# Substitutions in a minibinder designed against an antibiotic biosynthesis monooxygenase

The target was an antibiotic biosynthesis monooxygenase from Actinomycetes.

Target sequence: MSDTLSAVPEPDEAKDRRQAASPKEYPGPIVFTVRLRARPDKIEAAERALEKIAGPIRANPDCLEFRVFQDRENPHLFTLLEHWVSVQAVTTHGQRDYMAEYMATKHLIFEDMSGEPVQEIHPLNAAPRAERQPGHGQRR

Starting binder sequence: MFFNFSEEEMREAIKELKEIYKKNPTFSPKTKEEIEDAFDEYDELFDNGQYEEAFMVFLRLLFIFYS

Predicted starting complex, target first:
């Protein structure tokens, strides 16, 4: 029996191995994008707020990349690209003192916020895979 | 099957975000609607046993709360 509409069949050995091996591990590093829309009269406040947190975020050793972009045509729109060593690193960073003012006030600056986990396809600076060992556990 | 969370751990994680949400009344109406819709989406997916999809909704919530 296998129902492909739902989860892997449960009574097999895979269930037992998974429960025993890894109770709280997340997949390794996580990359996500954040989209922000500043309120009509808050463009400059948004620019200042994001500039203020960018340095401390980048100085966090668990932050692998933090980039801020403002749309060329609509300056209310901002996009962040964030790369962290783990999901736990993201939660810990959000609770740090350098984020306190931002977390308390961002709703007064931005009217829309969303975030999506993403996956990088063929990192631009990576060597060709044909000359490297395939990835450990996955070849693509 | 790429994640290692037990059913109980997933219940606790979403519960913690809901408690944070209740304590922070200052979200904009639009952001509140998005958060509440995502909580409902998570609960539906989780109750249907769609744990990987529920976890992806949890990550979206996490990014709203912490970025």
């Amino acid at each position: 029996m296998s129902d492909t509409l739902s989860a892997v069949p449960e009574p097999d050995e895979a269930k037992d191995r998974r429960q025993a091996a890894s109770p709280k591990e997340y997949p390794g590093p996580i990359v996500f994008t954040v989209r922000l829309r500043a309120r009509p009269d808050k463009i400059e406040a948004a620019e200042r707020a994001l500039e203020k947190i960018a340095g401390p975020i980048r100085a966090n050793p668990d932050c692998l990349e933090f980039r801020v972009f403002q749309d060329r045509e609509n300056p209310h729109l901002f996009t962040l690209l964030e790369h962290w060593v783990s999901v736990q690193a993201v939660t810990t960073h959000g609770q740090r003192d350098y984020m306190a003012e931002y977390m308390a006030t961002k709703h007064l600056i931005f009217e829309d916020m969303s975030g999506e986990p993403v996956q990088e396809i063929h990192p631009l600076n990576a060597a060709p895979r044909a000359e490297r060992q395939p990835g450990h556990g996955q070849r693509r | 099957m790429f994640f290692n969370f037990s059913e109980e751990e997933m219940r606790e994680a979403i519960k913690e975000l809901k408690e944070i949400y209740k304590k922070n009344p200052t979200f904009s109406p639009k952001t509140k609607e998005e958060i509440e819709d995502a909580f409902d989406e998570y609960d539906e997916l989780f109750d249907n046993g769609q744990y990987e999809e529920a976890f992806m909704v949890f990550l979206r919530l996490l990014f709203i709360f912490y970025s």

All structures and effects described here were computed by prediction, and none was measured.

## Binder loops and helix 3

The first mutant combined F3->N and F27->Y and was predicted to boost binding, becoming the best design so far. Both substitutions made binder loops more polar. The starting design could not be placed reliably on the target, and neither new residue formed a consistent contact, so the contacts left the gain unexplained.

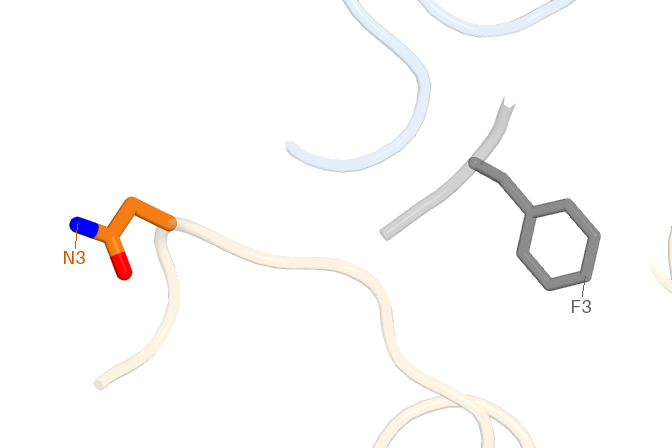
F3->N, with the old binder overlaid on the new pose and no target residue near enough to draw; close-ups show old side chains in gray, new ones in orange and target residues in blue. Dashes in these pictures mark polar contacts in a single prediction; some don't hold up in repeat predictions, and the text doesn't count them.

I64->L, in helix 3, was predicted to diminish binding and was discarded. The backbone of I64 had hydrogen-bonded to target K106, whereas the mutant had no reliable placement. Leucine offers the same backbone groups, so side-chain shape may have mattered indirectly.

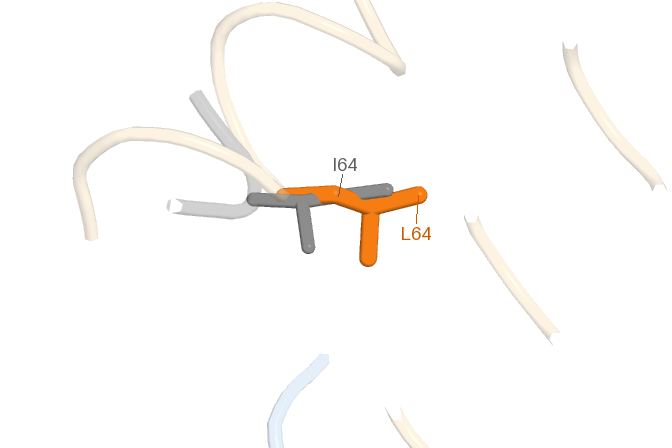
I64->L, with no target residue near enough to draw.

Pairing L59->Q with Y66->W in the same helix also diminished predicted binding, and neither was kept. L59 had rested against target I30 and V87, and Y66 against target T91, G94 and M103. The mutant's position was uncertain. A polar amide in a hydrophobic patch or an oversized ring could have been responsible.

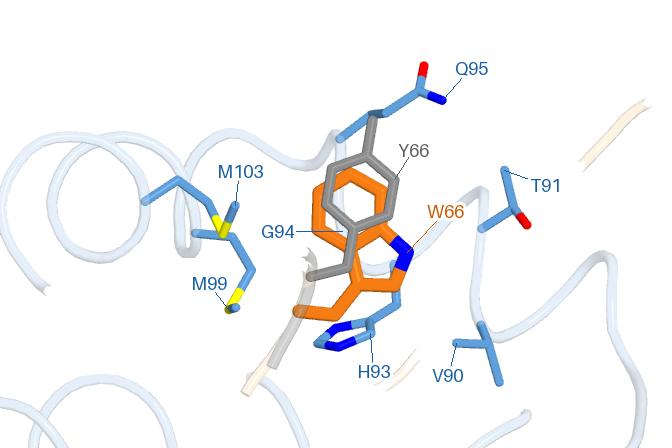
Y66->W beside target T91, G94 and M103.

With L59->V and Y66->N, predicted binding was essentially unchanged, and the pair was not adopted. V59 retained target V87 and exchanged I30 for F32, while N66 only grazed the tyrosine's former site. The binder shifted, moving its F63 from target E116 and P117 to E82 and W84, which may have compensated for the smaller side chains.

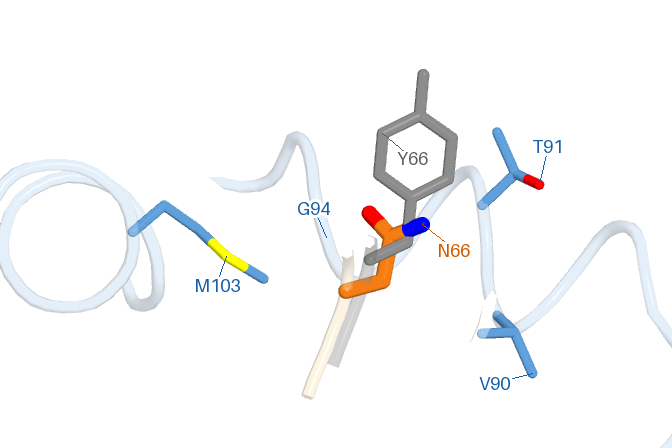
Y66->N near target V90, T91, G94 and M103, with the old binder overlaid on the new pose.

## Helix 2 and the target strand from E111 to P117

T31->V, in helix 2, was predicted to boost binding and was carried forward. Threonine had made no lasting contact, but valine lay against target D112 and M113 as the binder repositioned. Replacing a hydroxyl with a methyl preserves size, and probably made this side chain easier to bury.

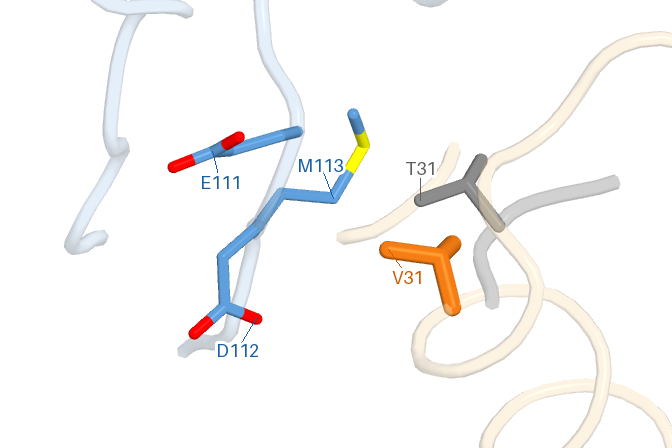
T31->V beside target E111, D112 and M113.

The next mutant, K30->E with F63->M, left predicted binding about level and was set aside. The charge reversal removed a salt bridge to target D112. M63 kept the phenylalanine's contacts with target F32, G115 and E116 and reached V34, while binder M56 took over the contact with P117. Backbone hydrogen bonds from the binder's C-terminal end to target K106 were lost. Gains and losses may have cancelled.

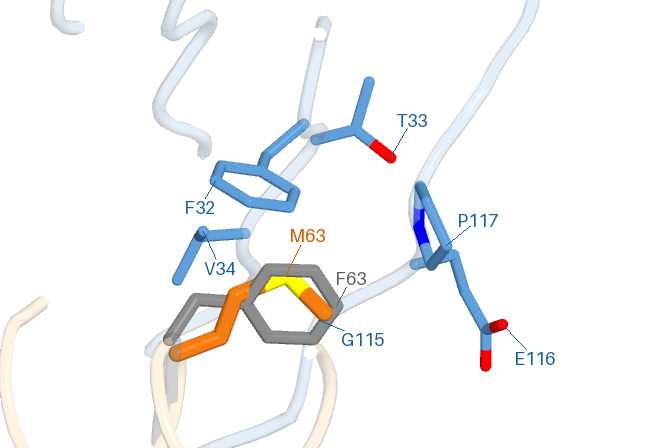
F63->M against target F32, V34, G115 and E116.

## Helix 3 and its surroundings

L59->K was predicted to diminish binding relative to the best design so far and was rejected. Leucine had nestled among target Y26, I30 and V87, but lysine retained only V87. The binder moved, and its F5 lost contact with V87. A charged group was probably ill suited to this nonpolar patch.

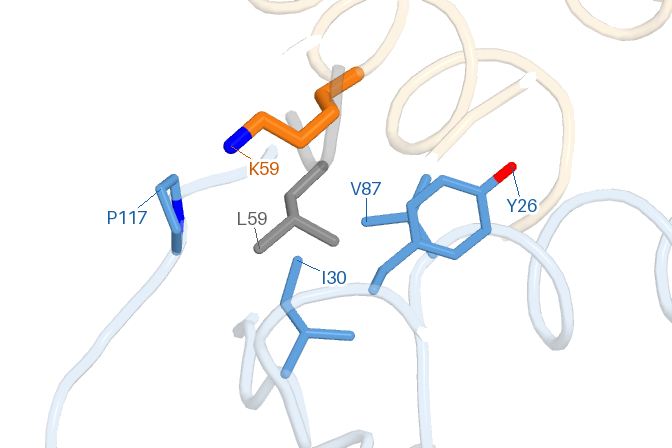
L59->K near target Y26, I30 and V87.

Together, E16->Y in helix 1 and L62->K in helix 3 were predicted to diminish binding greatly, and both were dropped. E16 had hydrogen-bonded to target Q95, and L62 had covered target V90 and T91. No dependable pose remained. Burying a lysine was a plausible cause, although the two effects could not be separated.

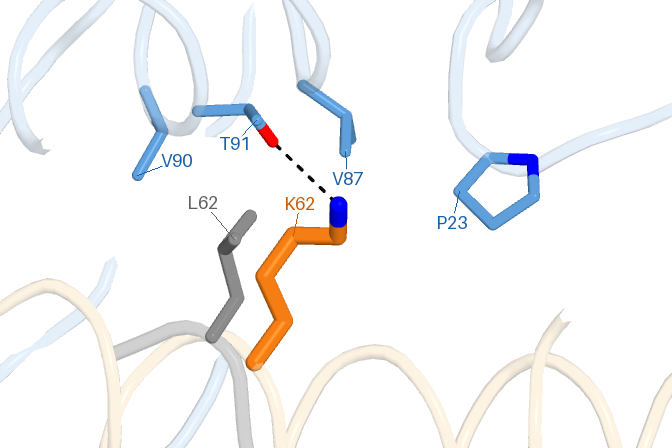
L62->K near target V87, V90 and T91.

At the C terminus, S67->V diminished predicted binding, so serine stayed. S67 had touched target V34 and hydrogen-bonded to E82, with backbone bonds to Y102 and K106. In a shifted pose, valine leaned on target L80 and E82 and kept only the bond to Y102. The carboxylate of E82 probably favored a hydroxyl partner.

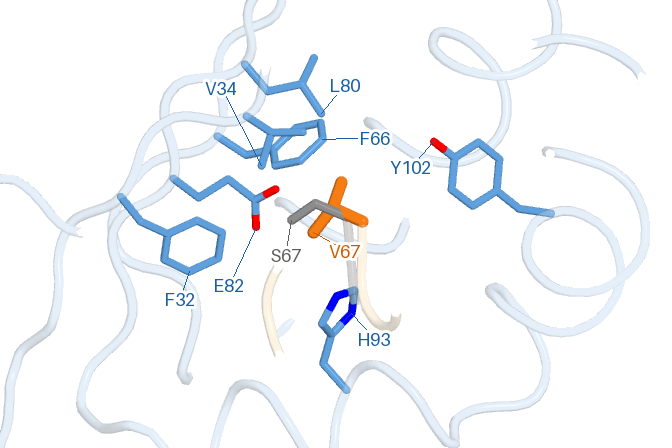
S67->V near target V34, L80, E82 and Y102.

## Contacts along the target helices

The loop substitutions N4->G and N24->Y were predicted to boost binding and gave the new best design so far. N4 had lacked a stable partner, whereas the backbone of G4 hydrogen-bonded to target Q88. Y24 extended the asparagine's contact with target H107 to A104. Binder N3 also engaged target E25 and the Y26 backbone, and binder Y27 reached target M113. Glycine's flexibility and the larger ring could each have contributed.

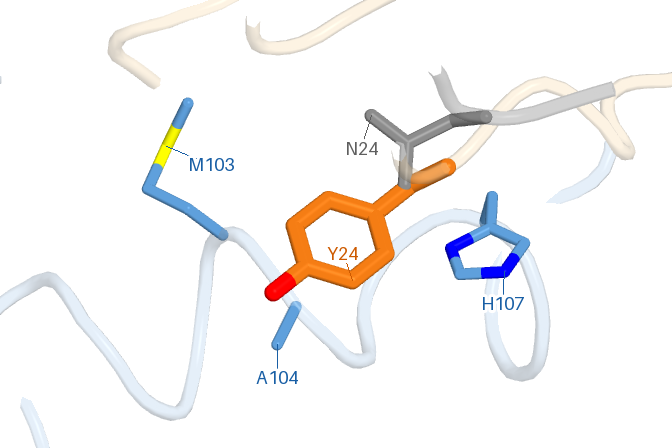
N24->Y beside target M103, A104 and H107.

Y66->N, this time alone, was predicted to diminish binding sharply and was not retained. Asparagine preserved a backbone hydrogen bond to target H93 and contact with G94, but lost T91 and M103. Binder F5 and I20 also lost T91 and M103, respectively. The ring appeared to support this patch in the current pose. The earlier tolerance of N66 had come in a different background, with V59 and a repositioned binder.

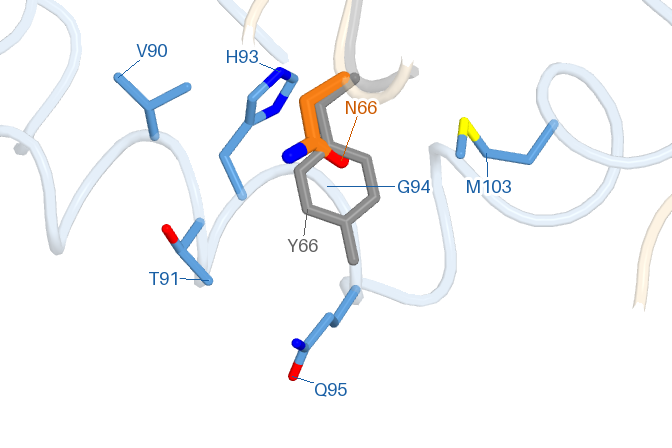
Y66->N near target T91, H93, G94 and M103.

F5->Y, in the N-terminal loop, diminished predicted binding and was discarded. Both rings lay against target V87 and Q88, and tyrosine replaced a packing contact with T91 by a hydrogen bond. Binder F55 meanwhile lost target Y26. The new bond may not have repaid the cost of accommodating the hydroxyl.

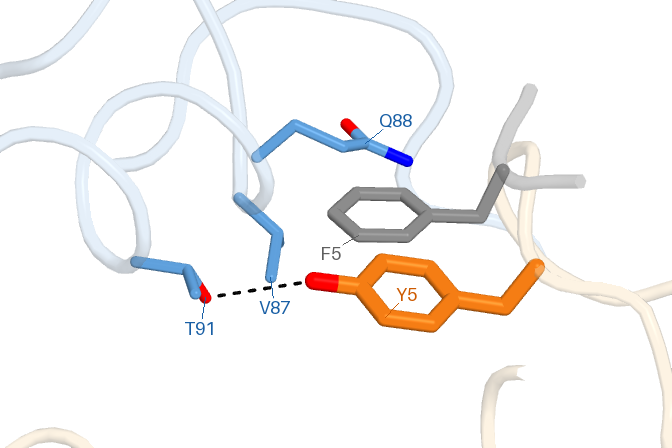
F5->Y beside target V87, Q88 and T91.

For E9->N with L62->A, predicted binding was greatly diminished, and the pair was rejected. E9, in helix 1, had only brushed target Q88, and N9 had no regular partner. A62 lost the leucine's contact with target T91 and scarcely reached V90. Binder F5 also left T91, and binder S28 lost its hydrogen bond to the target E111 backbone. Loss of hydrophobic bulk at position 62 seemed the likelier cause, though it was not tested alone.

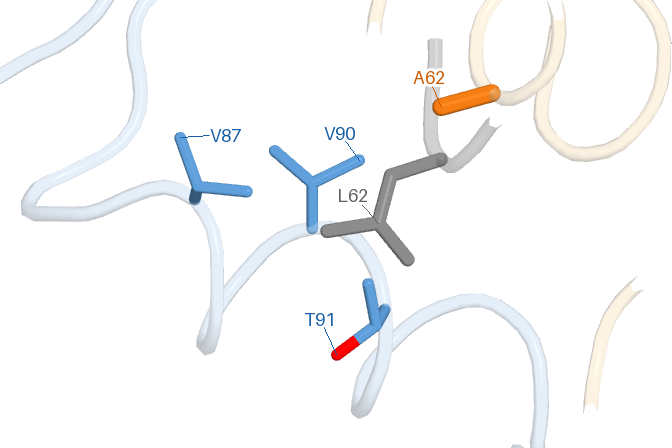
L62->A near target V87, V90 and T91.

## The strand-facing side of helix 3 and the flanking loops

A mutant carrying E16->P and F63->M was predicted to boost binding, and both substitutions were carried forward. Proline made only marginal contact with target Q95, against which glutamate had rested. M63 exchanged target I30 for V34 while keeping F32, G115, E116 and P117. Its flexible chain may have suited these strands, but the gain could not be assigned to either substitution. It came despite binder E34 approaching the like charge of target D112, and despite lost contacts from binder F5 to T91 and binder F65 to K106.

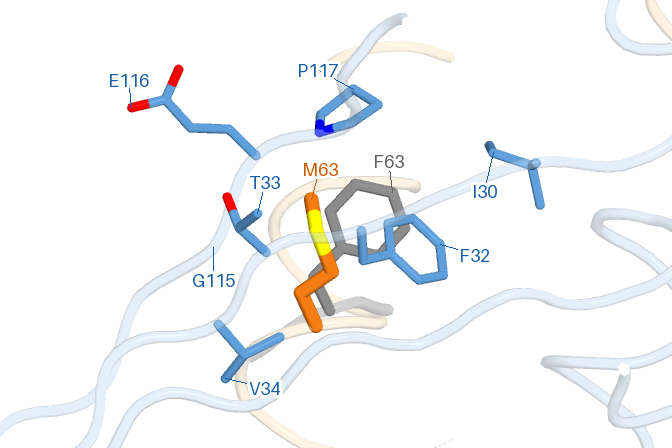
F63->M against target F32, V34, G115, E116 and P117.

T26->G further boosted predicted binding and joined the best design so far. Glycine kept the backbone hydrogen bond to target R39 but gave up threonine's bond to H107, which instead bonded to the backbone of binder P25. Removing the branched side chain probably let the loop settle more favorably.

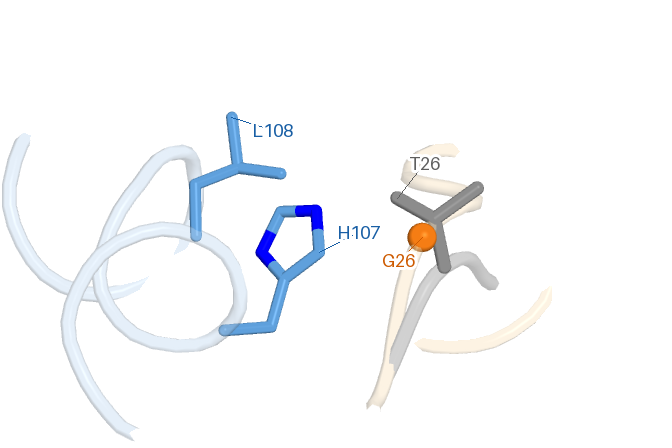
T26->G near target H107 and L108.

Combining F5->V with Y24->L was predicted to diminish binding, and neither was kept. L24 preserved the tyrosine's contacts with target A104 and H107. V5, however, lost target V87 and Q88 and only skimmed Y26, while binder L62 lost T91. New contacts from binder F55 to Y26 and binder S67 to K106 did not appear to compensate. The missing ring at position 5 was the more evident, though unproven, explanation.

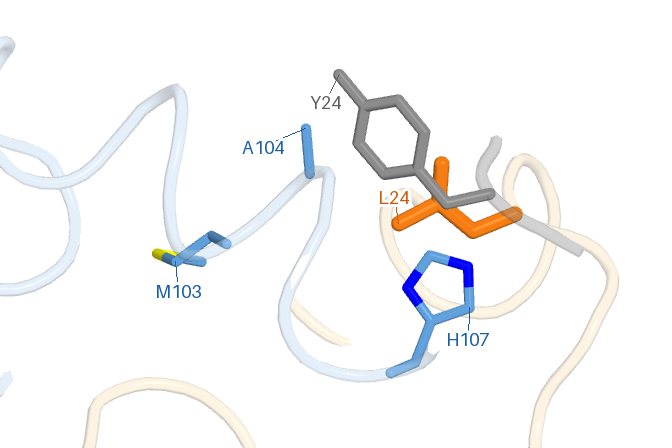
Y24->L beside target M103, A104 and H107.

M56->F with M63->F, both in helix 3, made little difference to predicted binding and was not adopted. M56 had lightly touched target P117, whereas F56 met target S22, P23 and Y26. F63 again contacted target I30 in place of V34. The additional aromatic surface brought no clear net benefit.

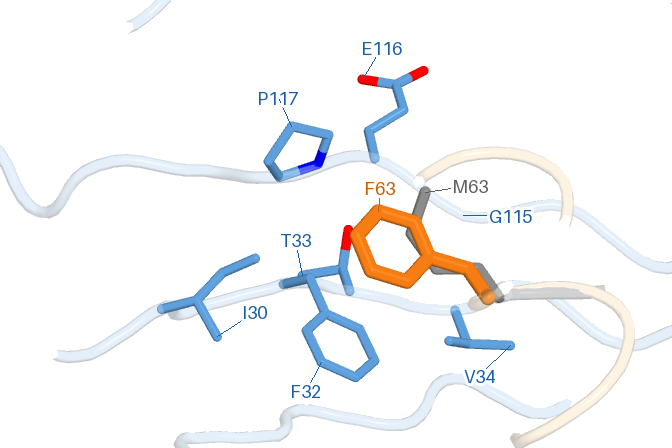
M63->F against target I30, F32, G115, E116 and P117.

Y24->N with E41->K likewise left predicted binding about the same and was not carried forward. N24 retained target A104 and H107 and added a backbone hydrogen bond to H107. Position 41, in helix 2, had no persistent target contact with either charge. The ring at position 24 therefore seemed dispensable in this background.

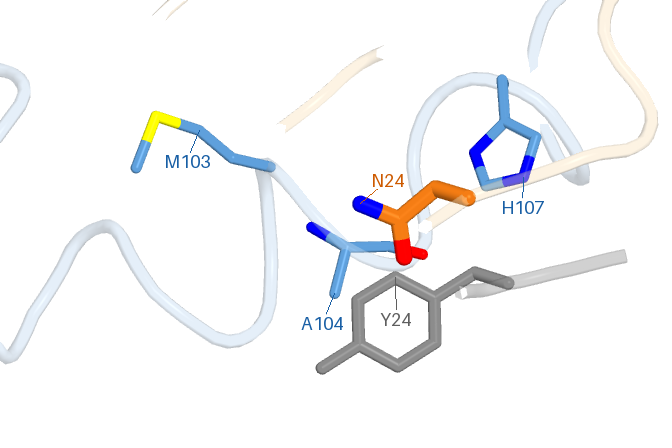
Y24->N beside target M103, A104 and H107.

## The final design and the target's preferences

The best design overall was the mutant that introduced T26->G, which also carried F3->N, N4->G, E16->P, N24->Y, F27->Y, T31->V and F63->M. It had a confidently modelled interface and was predicted to bind far better than the starting design.

Final binder sequence: MFNGFSEEEMREAIKPLKEIYKKYPGYSPKVKEEIEDAFDEYDELFDNGQYEEAFMVFLRLLMIFYS

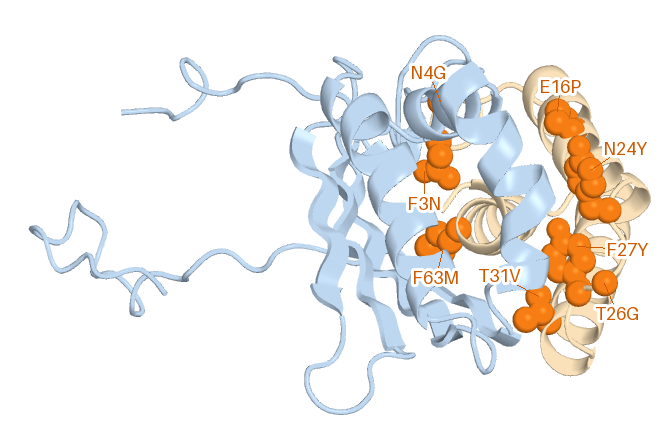
The final complex, with the target in pale blue, the binder in pale orange and side chains that differ from the start as orange spheres.

The predictions favored a largely hydrophobic face on binder helix 3: L59 against target I30 and V87, leucine at 62 against T91, and Y66 across T91, G94 and M103. Either methionine or phenylalanine at 63 could cover target F32 and G115 to P117, and isoleucine was preferred to leucine at 64. Binder F5 completed the patch at target V87 and Q88, and V31 supplied a small nonpolar contact at target D112.

Around this core, the favored design used the hydroxyl of S67 to bond with target E82, and glycines at 4 and 26 for backbone bonds to target Q88 and R39. Binder K30 formed a salt bridge with target D112, although its value was never isolated, and position 24 accepted tyrosine or asparagine.

The predictions argued against lysine at 59, valine at 67, tyrosine at 5 and, in the later pose, asparagine at 66. From paired substitutions, they also cautioned against charging or shortening L62 and against shrinking F5.